# Mutations in a minibinder against bacterial ribose 5-phosphate isomerase B

Target sequence: MQTQFKLAIGCDLAAYDFKNRIYAELHSRGYTVTDVGCNSAQEGDYPVYARKVAELVQSGKVDKGILICGTGQGMAIAANKCKGIRCALCYDIFPALMSREHNNSNILATGAWMVSFEKAMDIIEAWLFGKYSPGRHDIRLDQLKEIEETRNA

Starting binder, the first reference: MAKIKEIVKQMTPRNSLRAMVKVTYELSEMGADDEDTEKAIRLVRDADLPEDLQDALVRVARAWRAAQGEEDDKMRDWAKAYDNLYKVRMRNTR

Here is the predicted structure of the unmutated complex.
């Protein structure tokens, strides 16, 4: 099993127990995982943790990130505001795989209310082992970069 | 093909879904043709796995091969093959 992925994981309060279970399982499978929180009784807002994971991906300190909230929607929205981040919100295996192969996603978002722990682990690992297929998809990634660089904010 | 043989040799019901992701990646990397895909399918058929799980894994391999032109119906079949594999794997690991 490949153990050289450096990962970051973050969650909001709704997903605290779910994230801890995922963190423990990833660690037991040999992944290196940085947990940015939230960490027990914390009341931090989900954009805080999305930003922390995004910054670790942006800096290259981790290869990929995982973000979890109730539905995952807030995490995906927040992460995708960060420069260079392509966050895929997934509740199933095939879209997670395709987000790697076609869209070169670097953060996966999912929801503690939306998928079982067992399905989340399958989604995550299909996503981790999915490989970007360079070529015709590069054109679309360049177009995403143009949107990002010409944005008014 | 040697990497695919090793992946399949180590397949268990619990790891079979992520292992199949790796198998199709390796087939793609080697530029696999019909014969290469059928070799991988034969390896899955010969694995020490429940027959229903073998069927689900083979379905993924065949759907992957059929979807290389990215026609909509073939892409949907490939997605459904993963949905099926997840359900069959859960039956064989719970």
């Amino acid at each position: 099993m490949q153990t050289q992925f450096k990962l970051a994981i973050g969650c909001d309060l709704a997903a605290y127990d779910f994230k801890n279970r995922i963190y423990a399982e990833l660690h037991s499978r040999g992944y290196t995982v940085t947990d940015v929180g939230c960490n027990s009784a914390q009341e931090g807002d989900y954009p805080v943790y999305a930003r922390k994971v995004a910054e670790l991906v942006q800096s290259g300190k981790v290869d990929k990130g995982i973000l979890i909230c109730g539905t995952g929607q807030g995490m995906a929205i927040a992460a995708n505001k960060c420069k260079g981040i392509r966050c895929a919100l997934c509740y199933d295996i095939f879209p997670a795989l395709m987000s790697r192969e076609h869209n070169n996603s670097n953060i996966l978002a999912t929801g503690a209310w939306m998928v079982s722990f067992e399905k989340a682990m399958d989604i995550i690992e299909a996503w981790l082992f999915g490989k970007y297929s360079p070529g015709r998809h590069d054109i679309r990634l360049d177009q995403l970069k143009e949107i990002e660089e010409t944005r008014n904010a | 093909m040697a990497k695919i043989k090793e992946i399949v040799k180590q397949m268990t019901p619990r790891n079979s879904l992520r292992a199949m992701v790796k198998v199709t990646y390796e087939l793609s990397e080697m530029g696999a043709d019909d014969e290469d895909t059928e070799k991988a399918i034969r390896l899955v058929r010969d694995a020490d796995l429940p027959e229903d799980l073998q069927d689900a894994l083979v379905r993924v391999a065949r759907a992957w091969r059929a979807a290389q032109g990215e026609e909509d119906d073939k892409m949907r079949d490939w997605a459904k093959a993963y949905d099926n594999l997840y359900k069959v794997r859960m039956r064989n690991t719970r």

All structures and binding outcomes here were predicted computationally, not measured.

## Trial 1: p.Glu70Asp

The mutation p.Glu70Asp had no appreciable effect on predicted binding and was not kept. The shorter side chain, in a binder loop, lost a hydrogen bond to target His102 but retained the salt bridge with target Arg136, suggesting that the hydrogen bond was dispensable.

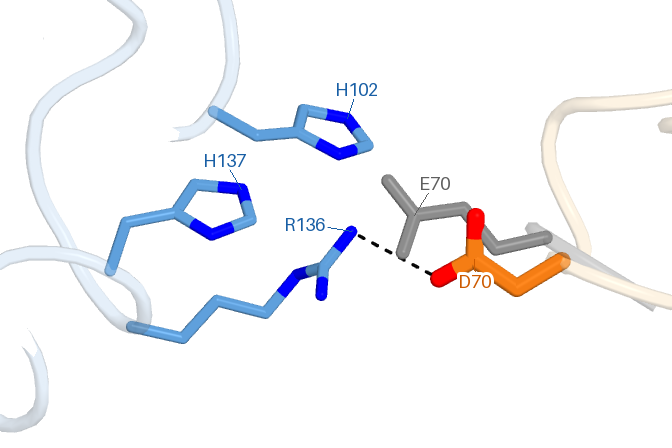
The p.Glu70Asp site, with the old side chain gray, the new one orange, and target His102, Arg136 and His137 blue. Each close-up shows one of several predicted models, with close polar atoms joined by dashes; only those that persist from model to model count as bonds in the text.

## Trial 2: p.Trp78Ala

With p.Trp78Ala, the modelled interaction was essentially unaffected, and the reference stood. Tryptophan in binder helix 5 had rested against target Phe94 and Met98, whereas alanine reached only Phe94. New contacts, including one between binder Trp64 and target Met98, may have compensated.

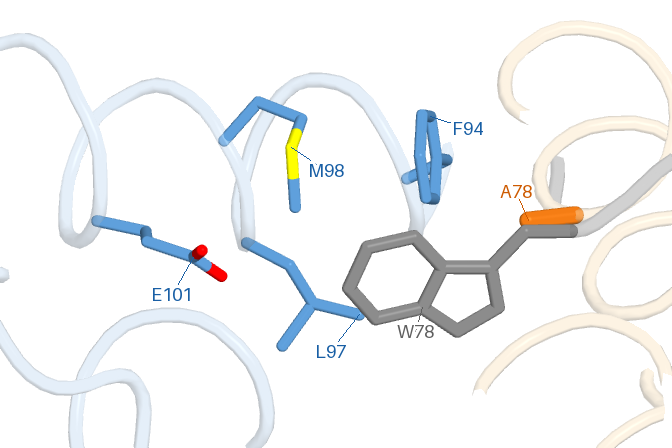
The p.Trp78Ala site beside target Phe94, Leu97 and Met98.

## Trial 3: p.Lys22Met

Against the reference, p.Lys22Met won on predicted binding by a wide margin and was carried forward. Like lysine, methionine in binder helix 2 lay against target Phe129, and it also touched target Met1. A close approach between like charges, binder Arg18 and target Arg29, disappeared. An uncharged, hydrophobic side chain probably suited the aromatic ring better.

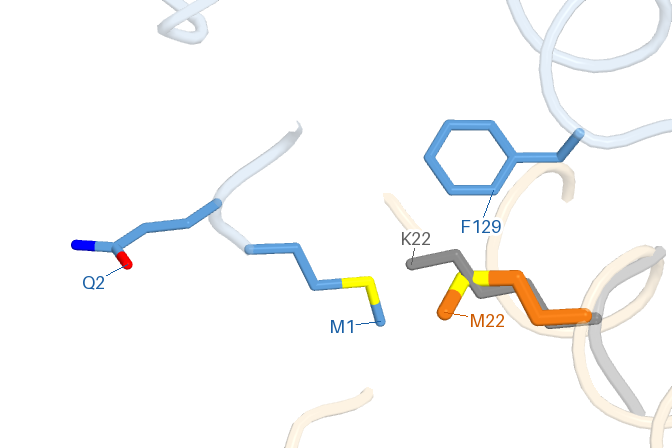
The p.Lys22Met site with target Met1, Gln2 and Phe129.

## Trial 4: p.Arg89Lys

Computed binding by the p.Arg89Lys variant surpassed that of the reference, which it replaced. Lysine in helix 5 preserved the salt bridge with target Asp122 and added packing against it, while binder Tyr86 gained a hydrogen bond to the backbone of target Lys119. The smaller charged group may have fitted more closely.

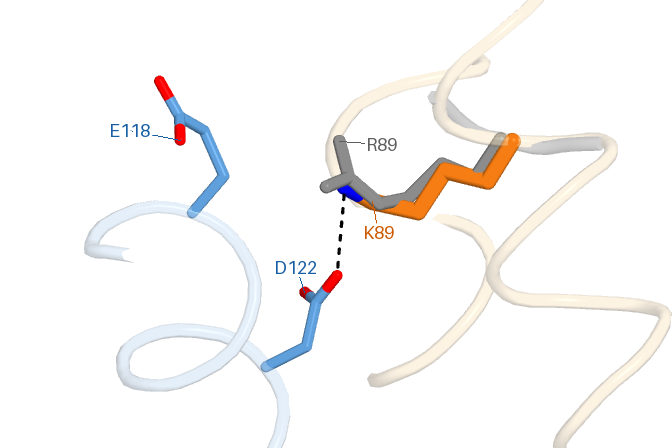
The p.Arg89Lys site near target Glu118 and Asp122.

## Trial 5: p.Arg18Asn

The effect of p.Arg18Asn was to reduce predicted binding sharply, and it was discarded. Arginine in helix 2 had packed against target Glu125 and Phe129, forming a salt bridge with the glutamate. Short, neutral asparagine offered only a hydrogen bond to Glu125, so lost charge and reach probably both mattered.

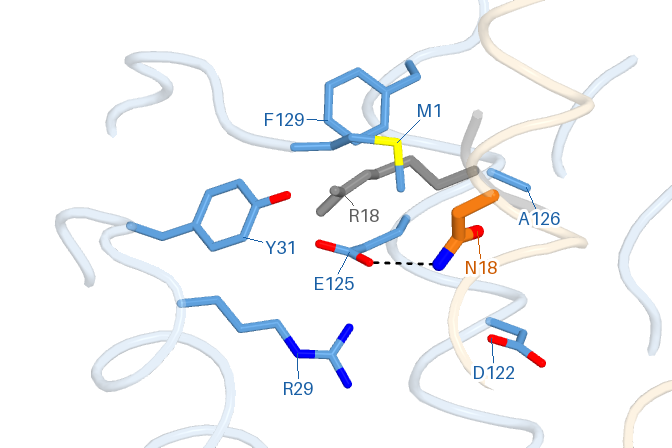
The p.Arg18Asn site among target residues including Glu125 and Phe129.

## Trial 6: p.Tyr25Arg

The mutation p.Tyr25Arg made little difference to modelled binding and was not retained. Arginine in helix 2 maintained tyrosine's contact with target Lys131 and added a hydrogen bond to the backbone of target Phe129. Binder Glu29 also paired with Lys131, yet these additions brought no evident benefit.

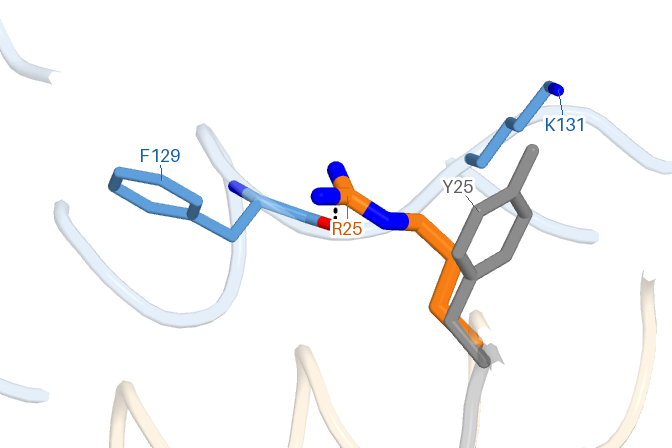
The p.Tyr25Arg site beside target Phe129 and Lys131.

## Trial 7: p.Arg18Leu

With p.Arg18Leu, interaction was predicted to be strongly disfavoured, and the reference stood. Leucine still touched target Glu125 but lost the salt bridge and the contact with target Phe129. Hydrophobic bulk apparently could not replace a long, positive side chain.

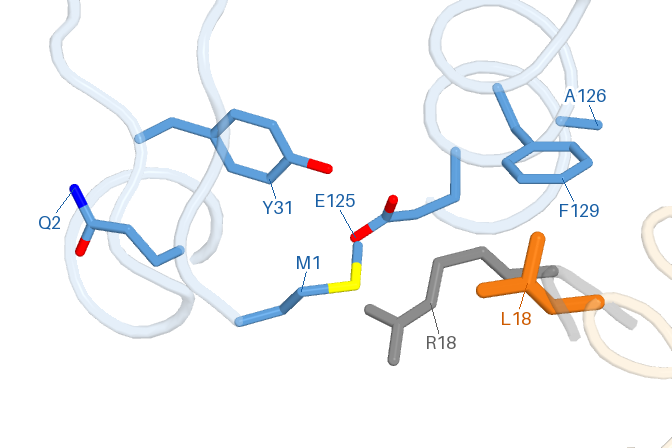
The p.Arg18Leu site with target Glu125, Ala126 and Phe129.

## Trial 8: p.Ala79Trp

Against the reference, p.Ala79Trp lost on computed binding and was dropped. Both alanine and tryptophan touched target Phe94 from helix 5, so the contacts did not explain the loss. The large, rigid ring may have been difficult to accommodate.

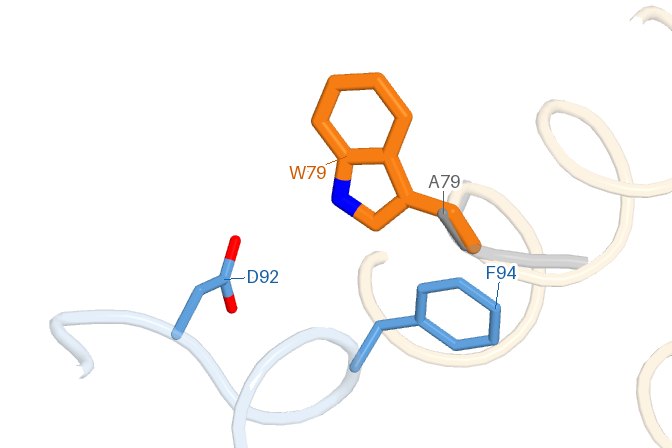
The p.Ala79Trp site near target Asp92 and Phe94.

## Trial 9: p.Met90Leu

Predicted binding by the p.Met90Leu variant resembled that of the reference, so methionine stayed. Either side chain in helix 5 lay against target Glu118, consistent with a conservative exchange. Binder Val21 also gained a contact with target Leu97.

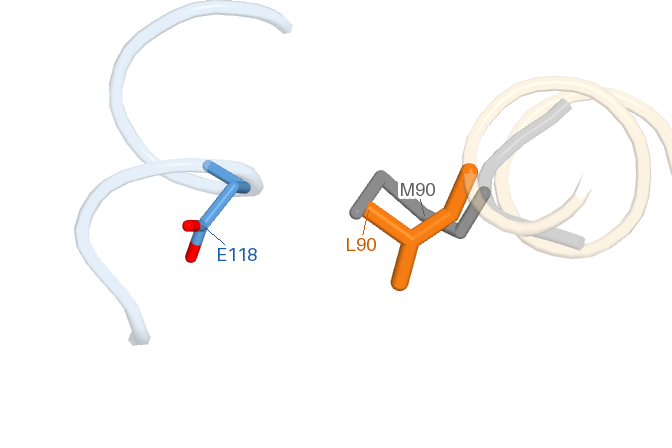
The p.Met90Leu site beside target Glu118.

## Trial 10: p.Arg18Lys

In essence, p.Arg18Lys left expected binding as it was, and arginine remained. Lysine reproduced both the salt bridge with target Glu125 and the packing against Glu125 and Phe129. Read alongside asparagine and leucine, this suggested that the position needed length and positive charge, which either basic residue could supply.

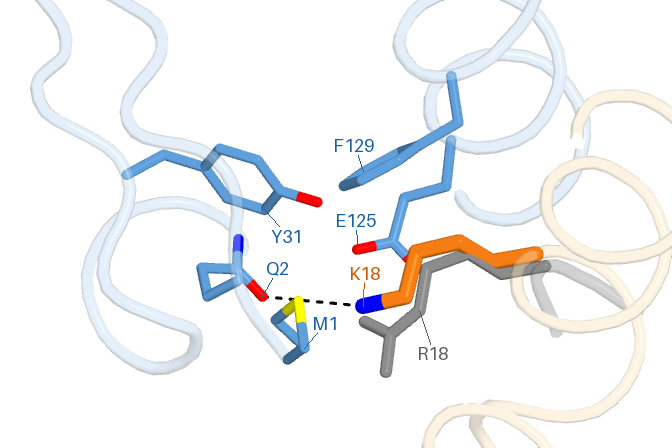
The p.Arg18Lys site with target Tyr31, Glu125 and Phe129.

## Trial 11: p.Tyr86Lys

The mutation p.Tyr86Lys greatly weakened predicted binding and was rejected. Tyrosine in helix 5 had contacted target Ile93, Lys119 and Asp122 and hydrogen-bonded to the Lys119 backbone. The variant could not be placed reliably on the target, leaving its contacts unknown. Losing the ring and introducing a positive charge near Lys119 were plausible causes.

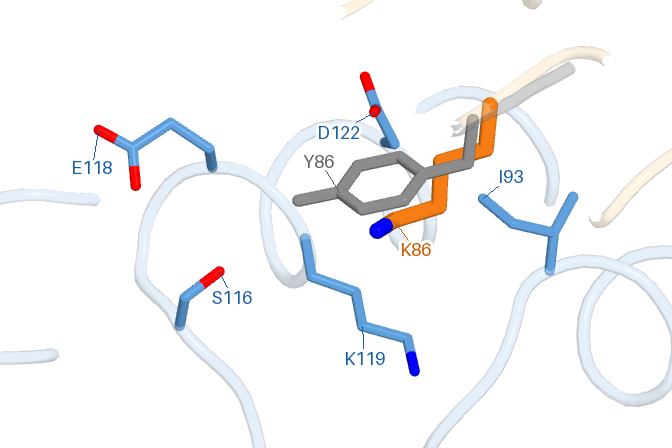
The p.Tyr86Lys site near target Ile93, Lys119 and Asp122.

## Trial 12: p.Ala79Met

With p.Ala79Met, the computed interaction was largely unaffected, and alanine stayed. Methionine preserved the contact with target Phe94, and binder Val21 again reached target Leu97. A flexible chain perhaps fitted where tryptophan's rigid ring had not.

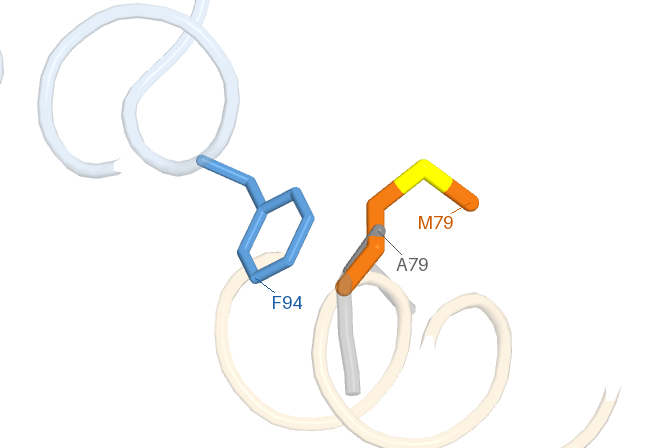
The p.Ala79Met site beside target Phe94.

## Trial 13: p.Leu17Arg

Against the reference, p.Leu17Arg lost heavily on predicted binding and was set aside. Leucine in helix 2 had nestled against target Ile93 and Asp122. No dependable bound arrangement emerged for the variant, but burying a long, charged group beside Ile93 would probably have been costly, even with an aspartate nearby.

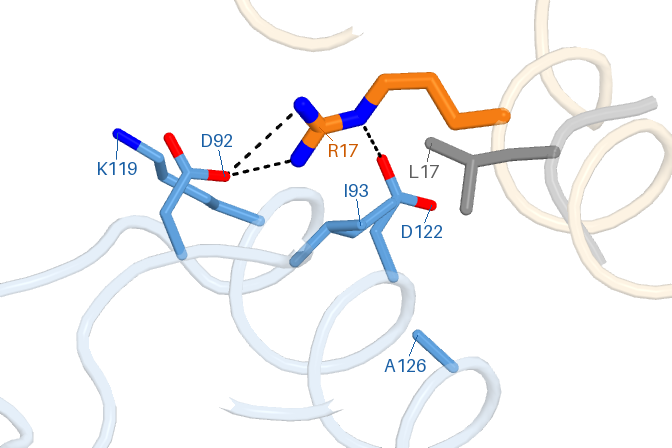
The p.Leu17Arg site with target Asp92, Ile93 and Asp122.

## Trial 14: p.Leu17Ile

Modelled binding by the p.Leu17Ile variant exceeded that of the reference, and the mutation was kept. Isoleucine retained the contacts with target Ile93 and Asp122, while binder Val21 reached target Leu97. That extra contact had also appeared in trials without a gain, so a better fit of isoleucine's differently branched side chain may have mattered more.

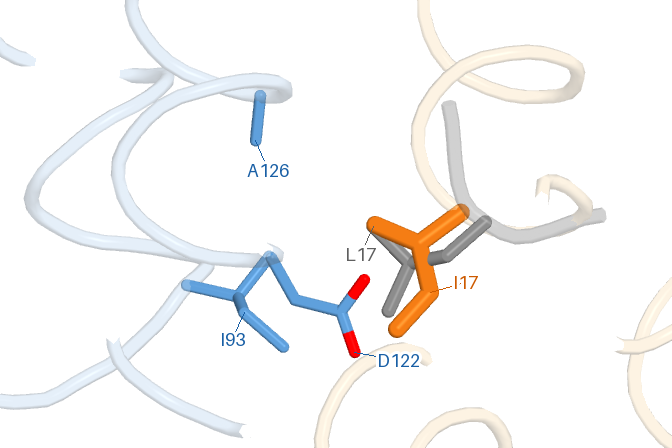
The p.Leu17Ile site near target Ile93, Asp122 and Ala126.

## Trial 15: p.Val21Met

The effect of p.Val21Met was a steep fall in predicted binding, so valine stayed. Methionine in helix 2 still touched target Ala126 and Phe129 but no longer Leu97. Binder Arg18 lost its packing against target Glu125 and Phe129, as did binder Tyr86 against target Asp122. The longer side chain probably disturbed a tightly fitted region.

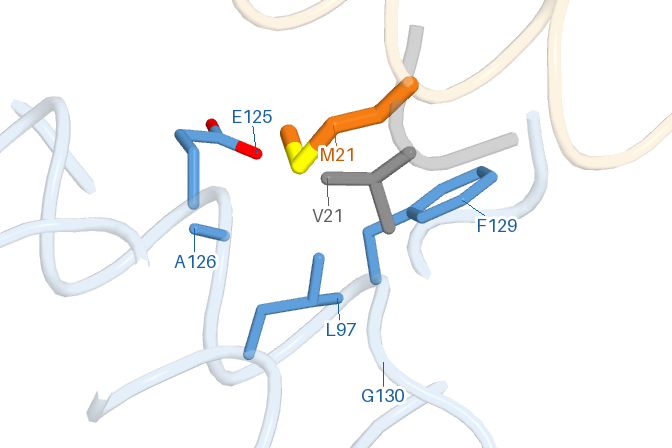
The p.Val21Met site among target Leu97, Ala126 and Phe129.

## The p.Leu17Ile + p.Lys22Met + p.Arg89Lys design

The best design overall carried p.Leu17Ile + p.Lys22Met + p.Arg89Lys. It was predicted to bind far better than the starting binder, and its interface was modelled with confidence.

Final sequence: MAKIKEIVKQMTPRNSIRAMVMVTYELSEMGADDEDTEKAIRLVRDADLPEDLQDALVRVARAWRAAQGEEDDKMRDWAKAYDNLYKVKMRNTR

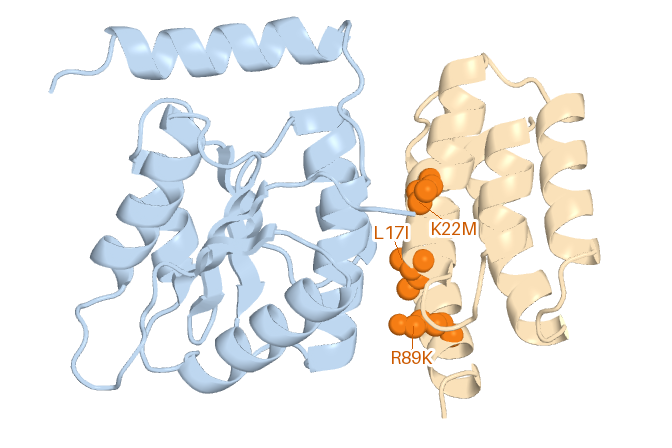
The final complex, with the target pale blue, the binder pale orange and the side chains that differ from the start as orange spheres.

## What the predictions favoured

Binder helices 2 and 5 carried most of the interface. The predictions favoured compact, branched hydrophobic residues at binder positions 17 and 21: isoleucine against target Ile93, and valine against target Leu97, Ala126 and Phe129. They preferred methionine to lysine at position 22, beside Phe129, and tyrosine to lysine at position 86. The target's acidic residues were best served by positive partners, with arginine or lysine at binder position 18 for Glu125, and lysine at 89 for Asp122.

Binder positions 25, 70, 78 and 90 tolerated the replacements tried, and 79 accepted methionine. The predictions argued against positive charge at 17, 22 or 86, shorter neutral residues at 18, extra length at 21 and a bulky ring at 79.